Mutations in a nanobody designed against an ArsR family regulator

Target, an ArsR family transcriptional regulator from Methylobacteriaceae: MISNEPQSIVAAIMAKHRALVVLRLLNDEEANGSINEAVLSDLLDTQALGCSRARLHACLRFLEQSALITTTLVGELVVAHVTREGNEVACGRVGAPGVQPFTPSCLY

Starting nanobody, numbered sequentially rather than by an antibody scheme: QVQLVESGGGLVQAGGSLRLSCAASGSNIRNSDMGWYRQAPGKQRELVAAITYWGSIIYADSVKGRFTISRDNAKNTVYLQMNSLKPGDTAVYYCNLEEFAGFDVYEYWGQGTQVTVSS

The site centered on a helical stretch of the target, Arg53 to Gln65. The nanobody's CDR1 and CDR2 loops met His57, Arg61 and the neighboring strands, while CDR3 extended across the helix toward Ala15 and the N-terminus. All structures and effects described here were predicted by a model and may not reflect real binding.

Trial 1. With glutamine in place of Tyr53 in CDR2, the variant was predicted to bind far less strongly than the starting design. Tyrosine had rested against target Arg61, whereas the variant could not be placed reliably. An aromatic face probably suits arginine's flat guanidinium group better than a flexible amide does.

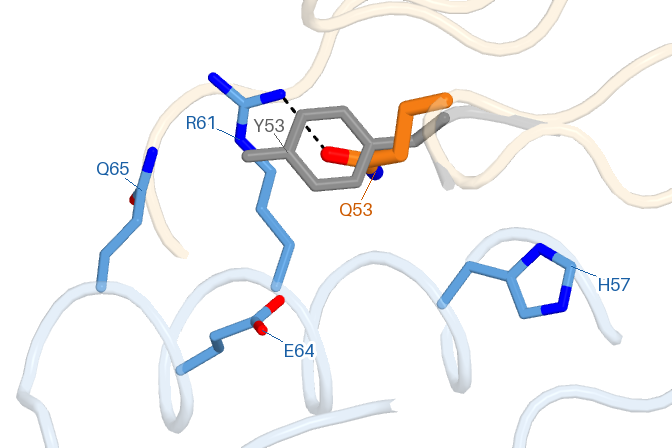
Glutamine (orange) in place of Tyr53 (gray), with target His57, Arg61, Glu64 and Gln65 in blue. Throughout, dashed lines are the polar contacts of just the one model drawn; the text counts only contacts that most of the models share.

Trial 2. Once aspartate was introduced in place of Ile58 in CDR2, the predicted interaction strengthened, and the mutation was kept. Isoleucine had touched target Glu76, but aspartate found no lasting partner. The backbone of binder Ile57 gained a hydrogen bond to Glu76, while binder Trp54 lost contact with target Arg61 and Glu64. These exchanges did not clearly explain the gain.

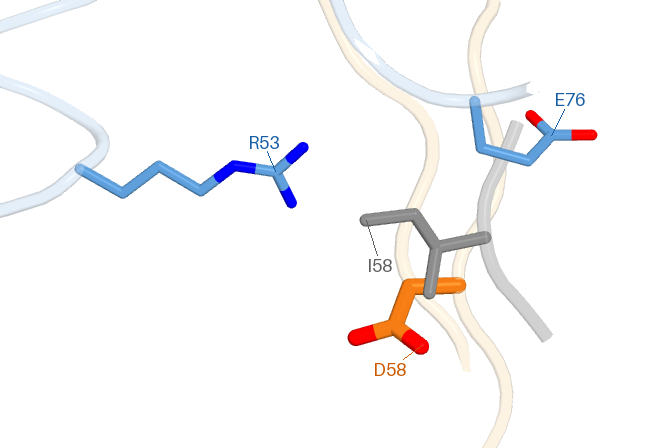
Aspartate in place of Ile58, with target Arg53 and Glu76.

Trial 3. With tyrosine in place of Gly102 in CDR3, the nanobody was expected to bind much more loosely than the best design so far. Glycine had grazed target Ala58, Arg61 and Phe62, and the variant had no dependable bound structure. The ring may have lacked room, or the loop may have needed glycine's flexibility.

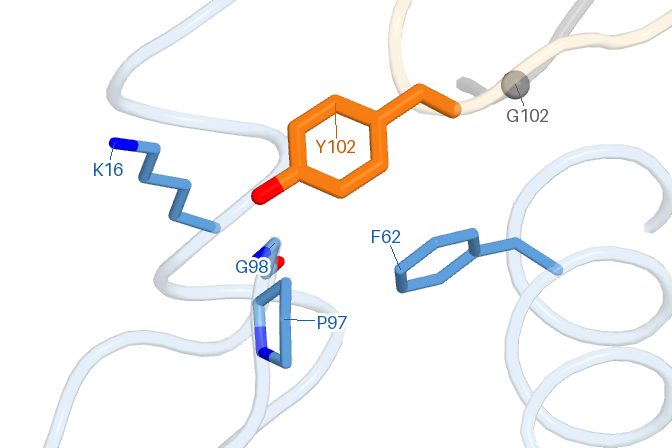
Tyrosine in place of Gly102, with target Lys16, Phe62, Pro97 and Gly98.

Trial 4. For aspartate in place of Glu107 in CDR3, predicted binding stayed about level, and the mutation was not kept. Glutamate had no consistent contact in the best design so far. The shorter acid touched target Ile2 and made a backbone hydrogen bond to Asn4, so contacts with this terminal segment apparently added little.

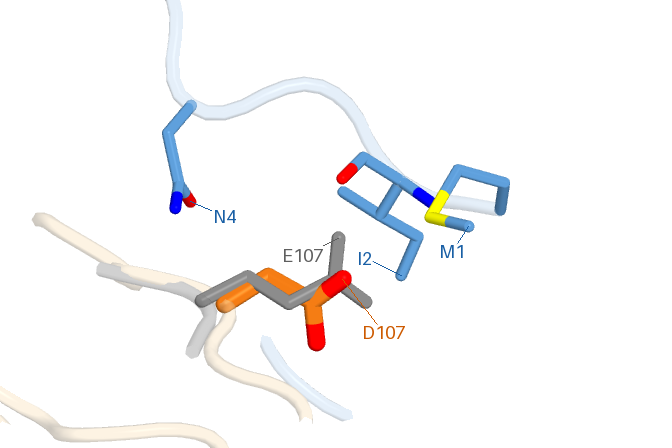
Aspartate in place of Glu107, with target Met1, Ile2 and Asn4.

Trial 5. Owing to asparagine in place of Glu98 in CDR3, the modelled complex strengthened, and this variant became the best design so far. Both residues lay against target Ala54, where a neutral amide may be easier to bury than a charge. Binder Trp54 regained target Arg61 and Glu64, although binder Ile57 lost its hydrogen bond and Asp58 came near the like-charged target Glu76.

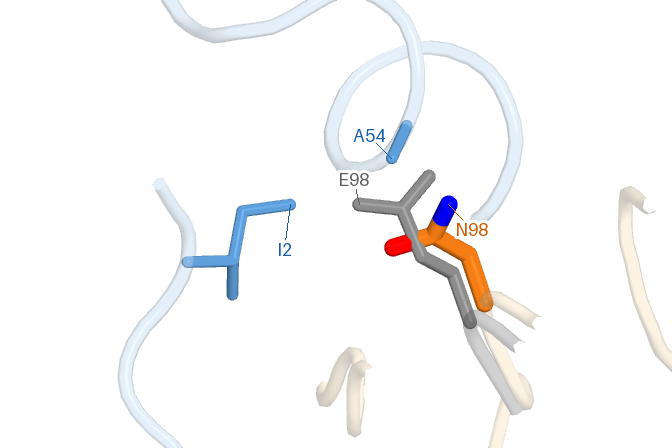
Asparagine in place of Glu98, with target Ile2 and Ala54.

Trial 6. The variant with glutamate in place of Phe103 in CDR3 was predicted to bind far less strongly and was discarded. Phenylalanine had occupied a nonpolar patch of target Ala15, Ala19, Cys59, Phe62 and Gly98, of which glutamate retained only Ala15. The nanobody shifted, gaining hydrogen bonds to target Glu64 and Gln65 but losing those from CDR1 to His57 and Arg61. The patch probably could not accommodate a charge.

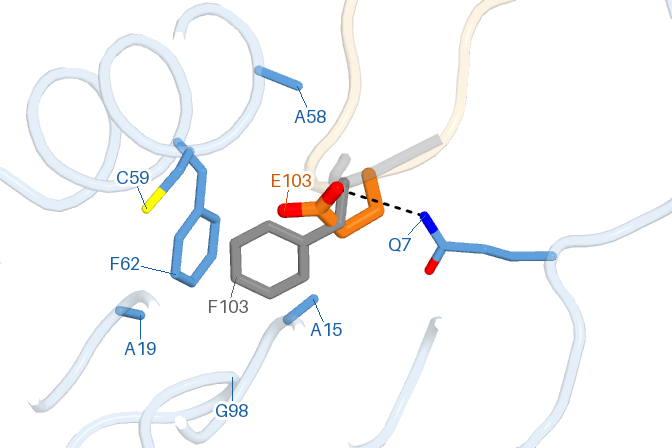
Glutamate in place of Phe103, with target Ala15, Ala19, Cys59, Phe62 and Gly98.

Trial 7. Once serine stood in place of Asp33 in CDR1, the computed interaction weakened, so aspartate was retained. Aspartate had lain against target His57 and hydrogen-bonded to it, whereas serine scarcely reached it. Binder Asn31 also lost its packing against target Arg61. The histidine appeared to favor the longer, charged partner.

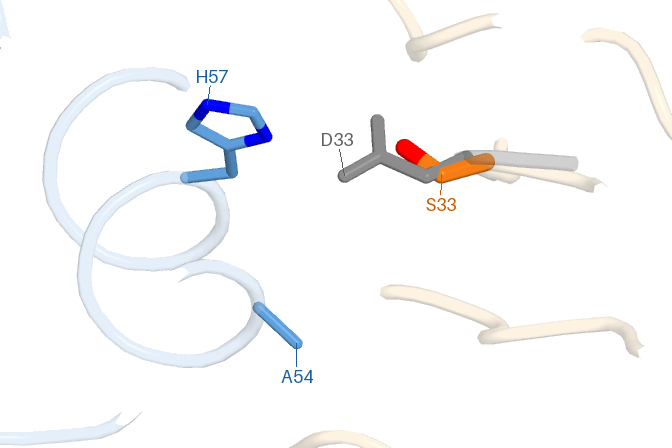
Serine in place of Asp33, with target Ala54 and His57.

Trial 8. With phenylalanine in place of Ser56 in CDR2, the nanobody was predicted to hold the target much more loosely, and serine stayed. Both side chains touched target Leu73 and Glu76, but the ring probably needed more space. The nanobody moved, again trading its CDR1 hydrogen bonds to target His57 and Arg61 for ones to Glu64 and Gln65.

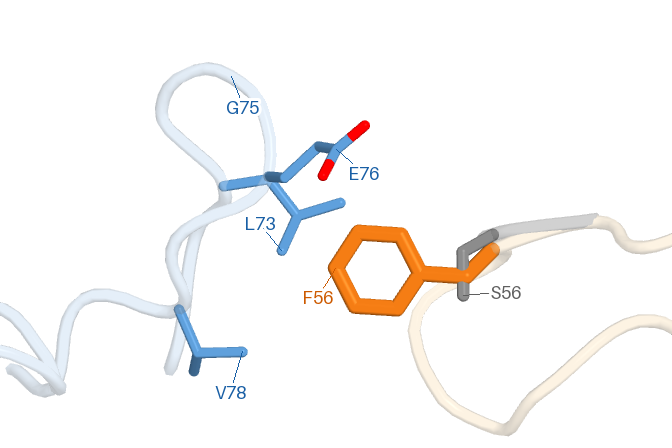
Phenylalanine in place of Ser56, with the earlier binder laid onto the new pose beside target Leu73, Gly75, Glu76 and Val78.

Trial 9. For isoleucine in place of Val105 in CDR3, expected binding fell sharply, and the mutation was dropped. Isoleucine preserved valine's contacts with target Ala54 and Arg55 and added Ala58. However, binder Asn31 lost target Arg61, and binder Asp33 no longer packed against His57. Even one extra carbon may have wedged the nanobody away from the helix.

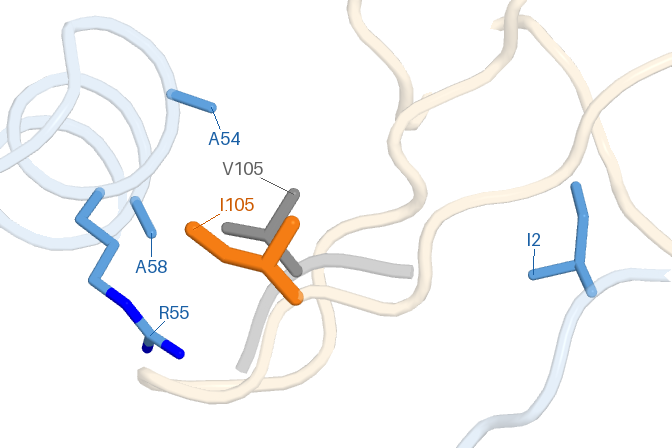
Isoleucine in place of Val105, with target Ala54, Arg55 and Ala58.

Trial 10. With proline in place of Gly55 in CDR2, the modelled complex remained about as strong, and glycine was retained. Each only brushed target Leu73. New interactions, including a salt bridge from binder Asp58 to target Arg53, may have offset the loss of binder Trp54's contacts with target Arg61 and Glu64.

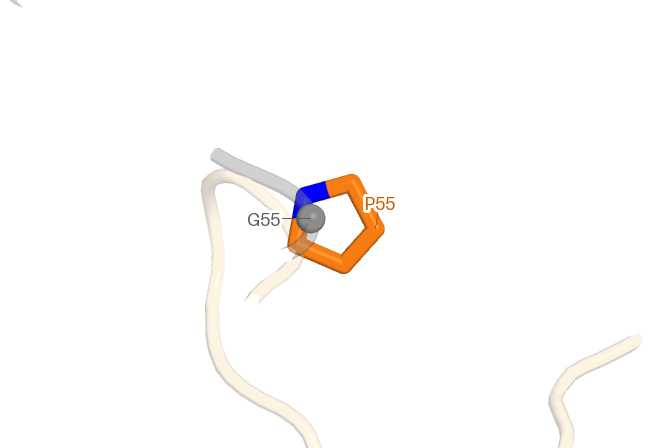
Proline in place of Gly55, with no target residue near enough to draw.

Trial 11. The variant with arginine in place of Asn31 in CDR1 was predicted to bind less strongly and was set aside. Asparagine had packed against target Arg61 and hydrogen-bonded to it. Arginine gave up both interactions and brought a positive charge close to another, which probably caused repulsion.

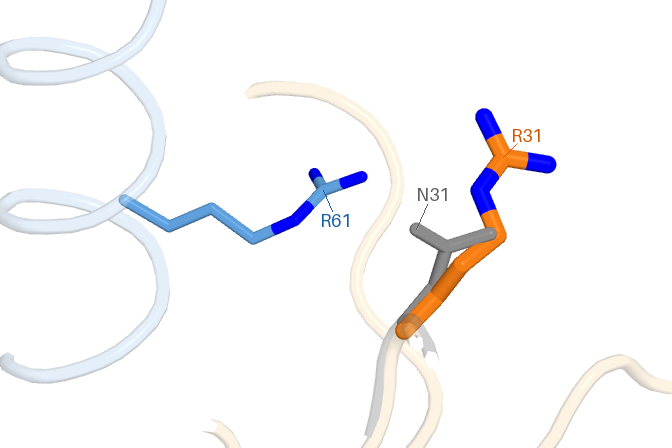
Arginine in place of Asn31, with target Arg61.

Trial 12. Once glutamate was introduced in place of Trp54 in CDR2, the predicted interaction weakened greatly, and tryptophan stayed. It had nestled among target His57, Leu60, Arg61, Thr71, Leu73 and Val78, with hydrogen bonds to Glu64 and Thr71. The variant had no reliable binding position, presumably because a small acid could not fill this largely nonpolar hollow between helix and strands.

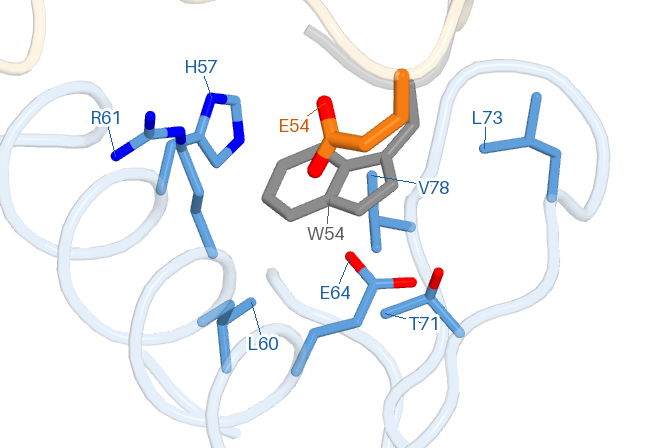
Glutamate in place of Trp54, laid onto the earlier pose among target His57, Leu60, Arg61, Glu64, Thr71, Leu73 and Val78.

Trial 13. With lysine in place of Ala101 in CDR3, the nanobody was expected to bind much as before, and the mutation was not adopted. Alanine had only skimmed target Arg61, and lysine made no persistent contact. The position probably faced solvent, where a long, charged side chain costs little.

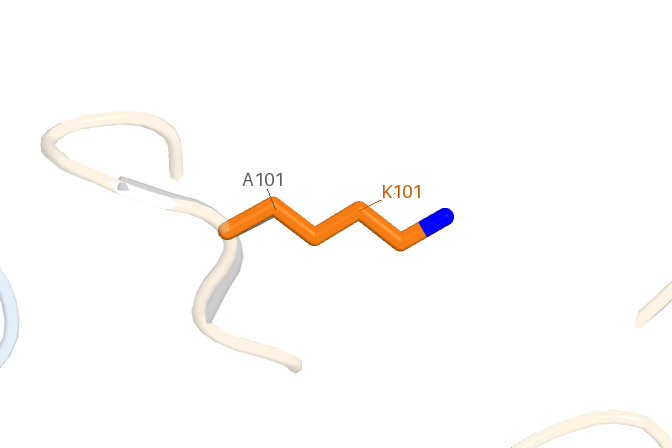
Lysine in place of Ala101, with no target residue near enough to draw.

Trial 14. For leucine in place of Phe103 in CDR3, predicted binding rose, and the mutation was carried forward. Leucine maintained the contacts with target Ala15, Cys59, Phe62 and Gly98 and exchanged Ala19 for Lys16. Together with trial 6, this suggested that the patch needed a hydrophobic side chain and fitted a branched one better than a ring.

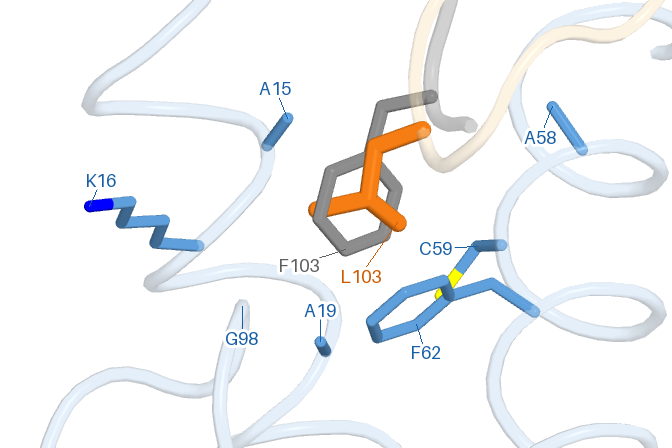
Leucine in place of Phe103, with target Ala15, Lys16, Ala19, Cys59, Phe62 and Gly98.

Trial 15. With phenylalanine in place of Tyr106 in CDR3, the computed strength of the complex was essentially unchanged, so tyrosine remained. Tyrosine had made glancing contact with target Glu5, while phenylalanine leaned on Asn4. The hydroxyl group appeared dispensable at this edge.

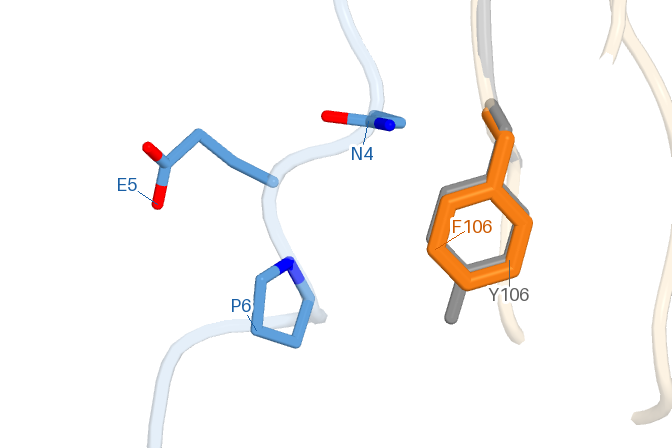
Phenylalanine in place of Tyr106, with target Asn4, Glu5 and Pro6.

Trial 16. The variant with leucine in place of Phe100 in CDR3 was predicted to bind about as strongly as the best design so far and was not kept. Leucine still covered target His57, Ala58 and Arg61, losing Ala54 but adding a backbone hydrogen bond to Arg61. Although binder Trp54 and Leu103 also shed some contacts, either hydrophobic side chain seemed adequate here.

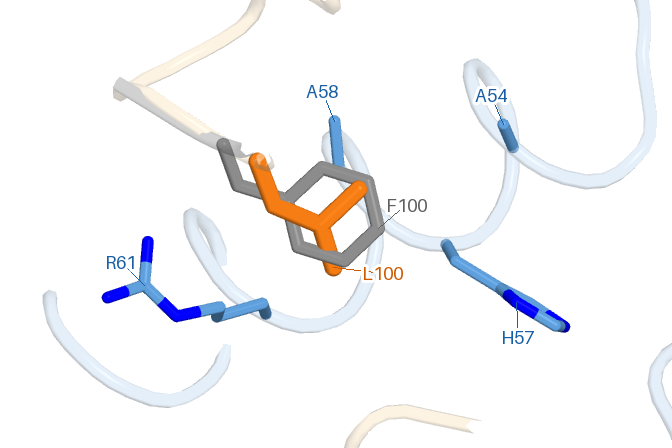
Leucine in place of Phe100, with target Ala54, His57, Ala58 and Arg61.

The best design overall came from trial 14 and carried Asp58, Asn98 and Leu103. It was predicted to bind far more strongly than the starting nanobody, with a confidently modelled interface.

Final sequence: QVQLVESGGGLVQAGGSLRLSCAASGSNIRNSDMGWYRQAPGKQRELVAAITYWGSIDYADSVKGRFTISRDNAKNTVYLQMNSLKPGDTAVYYCNLNEFAGLDVYEYWGQGTQVTVSS

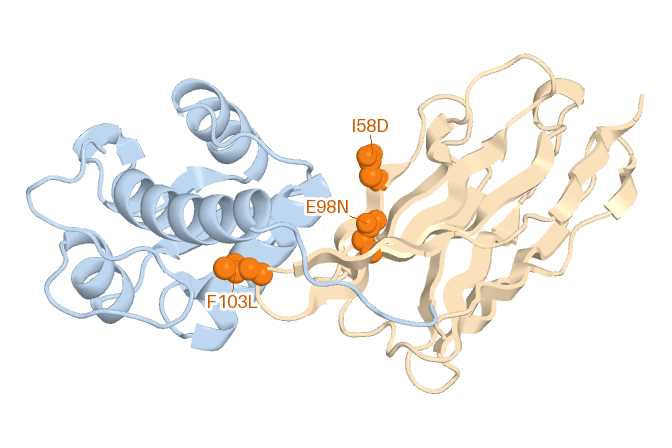
The final complex, with the target in pale blue, the nanobody in pale orange and the mutated side chains as orange spheres.

Overall, the predictions favored a binder with two hydrophobic anchors: Trp54 between the target's helix and strands, and Leu103 on the patch around target Cys59 and Phe62. Along the helix, they favored an aromatic Tyr53 and a polar Asn31 against target Arg61, Asp33 against target His57, phenylalanine or leucine at position 100, and a neutral Asn98 beside target Ala54. Aspartate was preferred to isoleucine at binder position 58, for unclear reasons, while positions 55, 101, 106 and 107 tolerated the mutations tried. The predictions disfavored an acid at either anchor, a positive charge facing target Arg61, and added bulk at binder Ser56, Gly102 or Val105.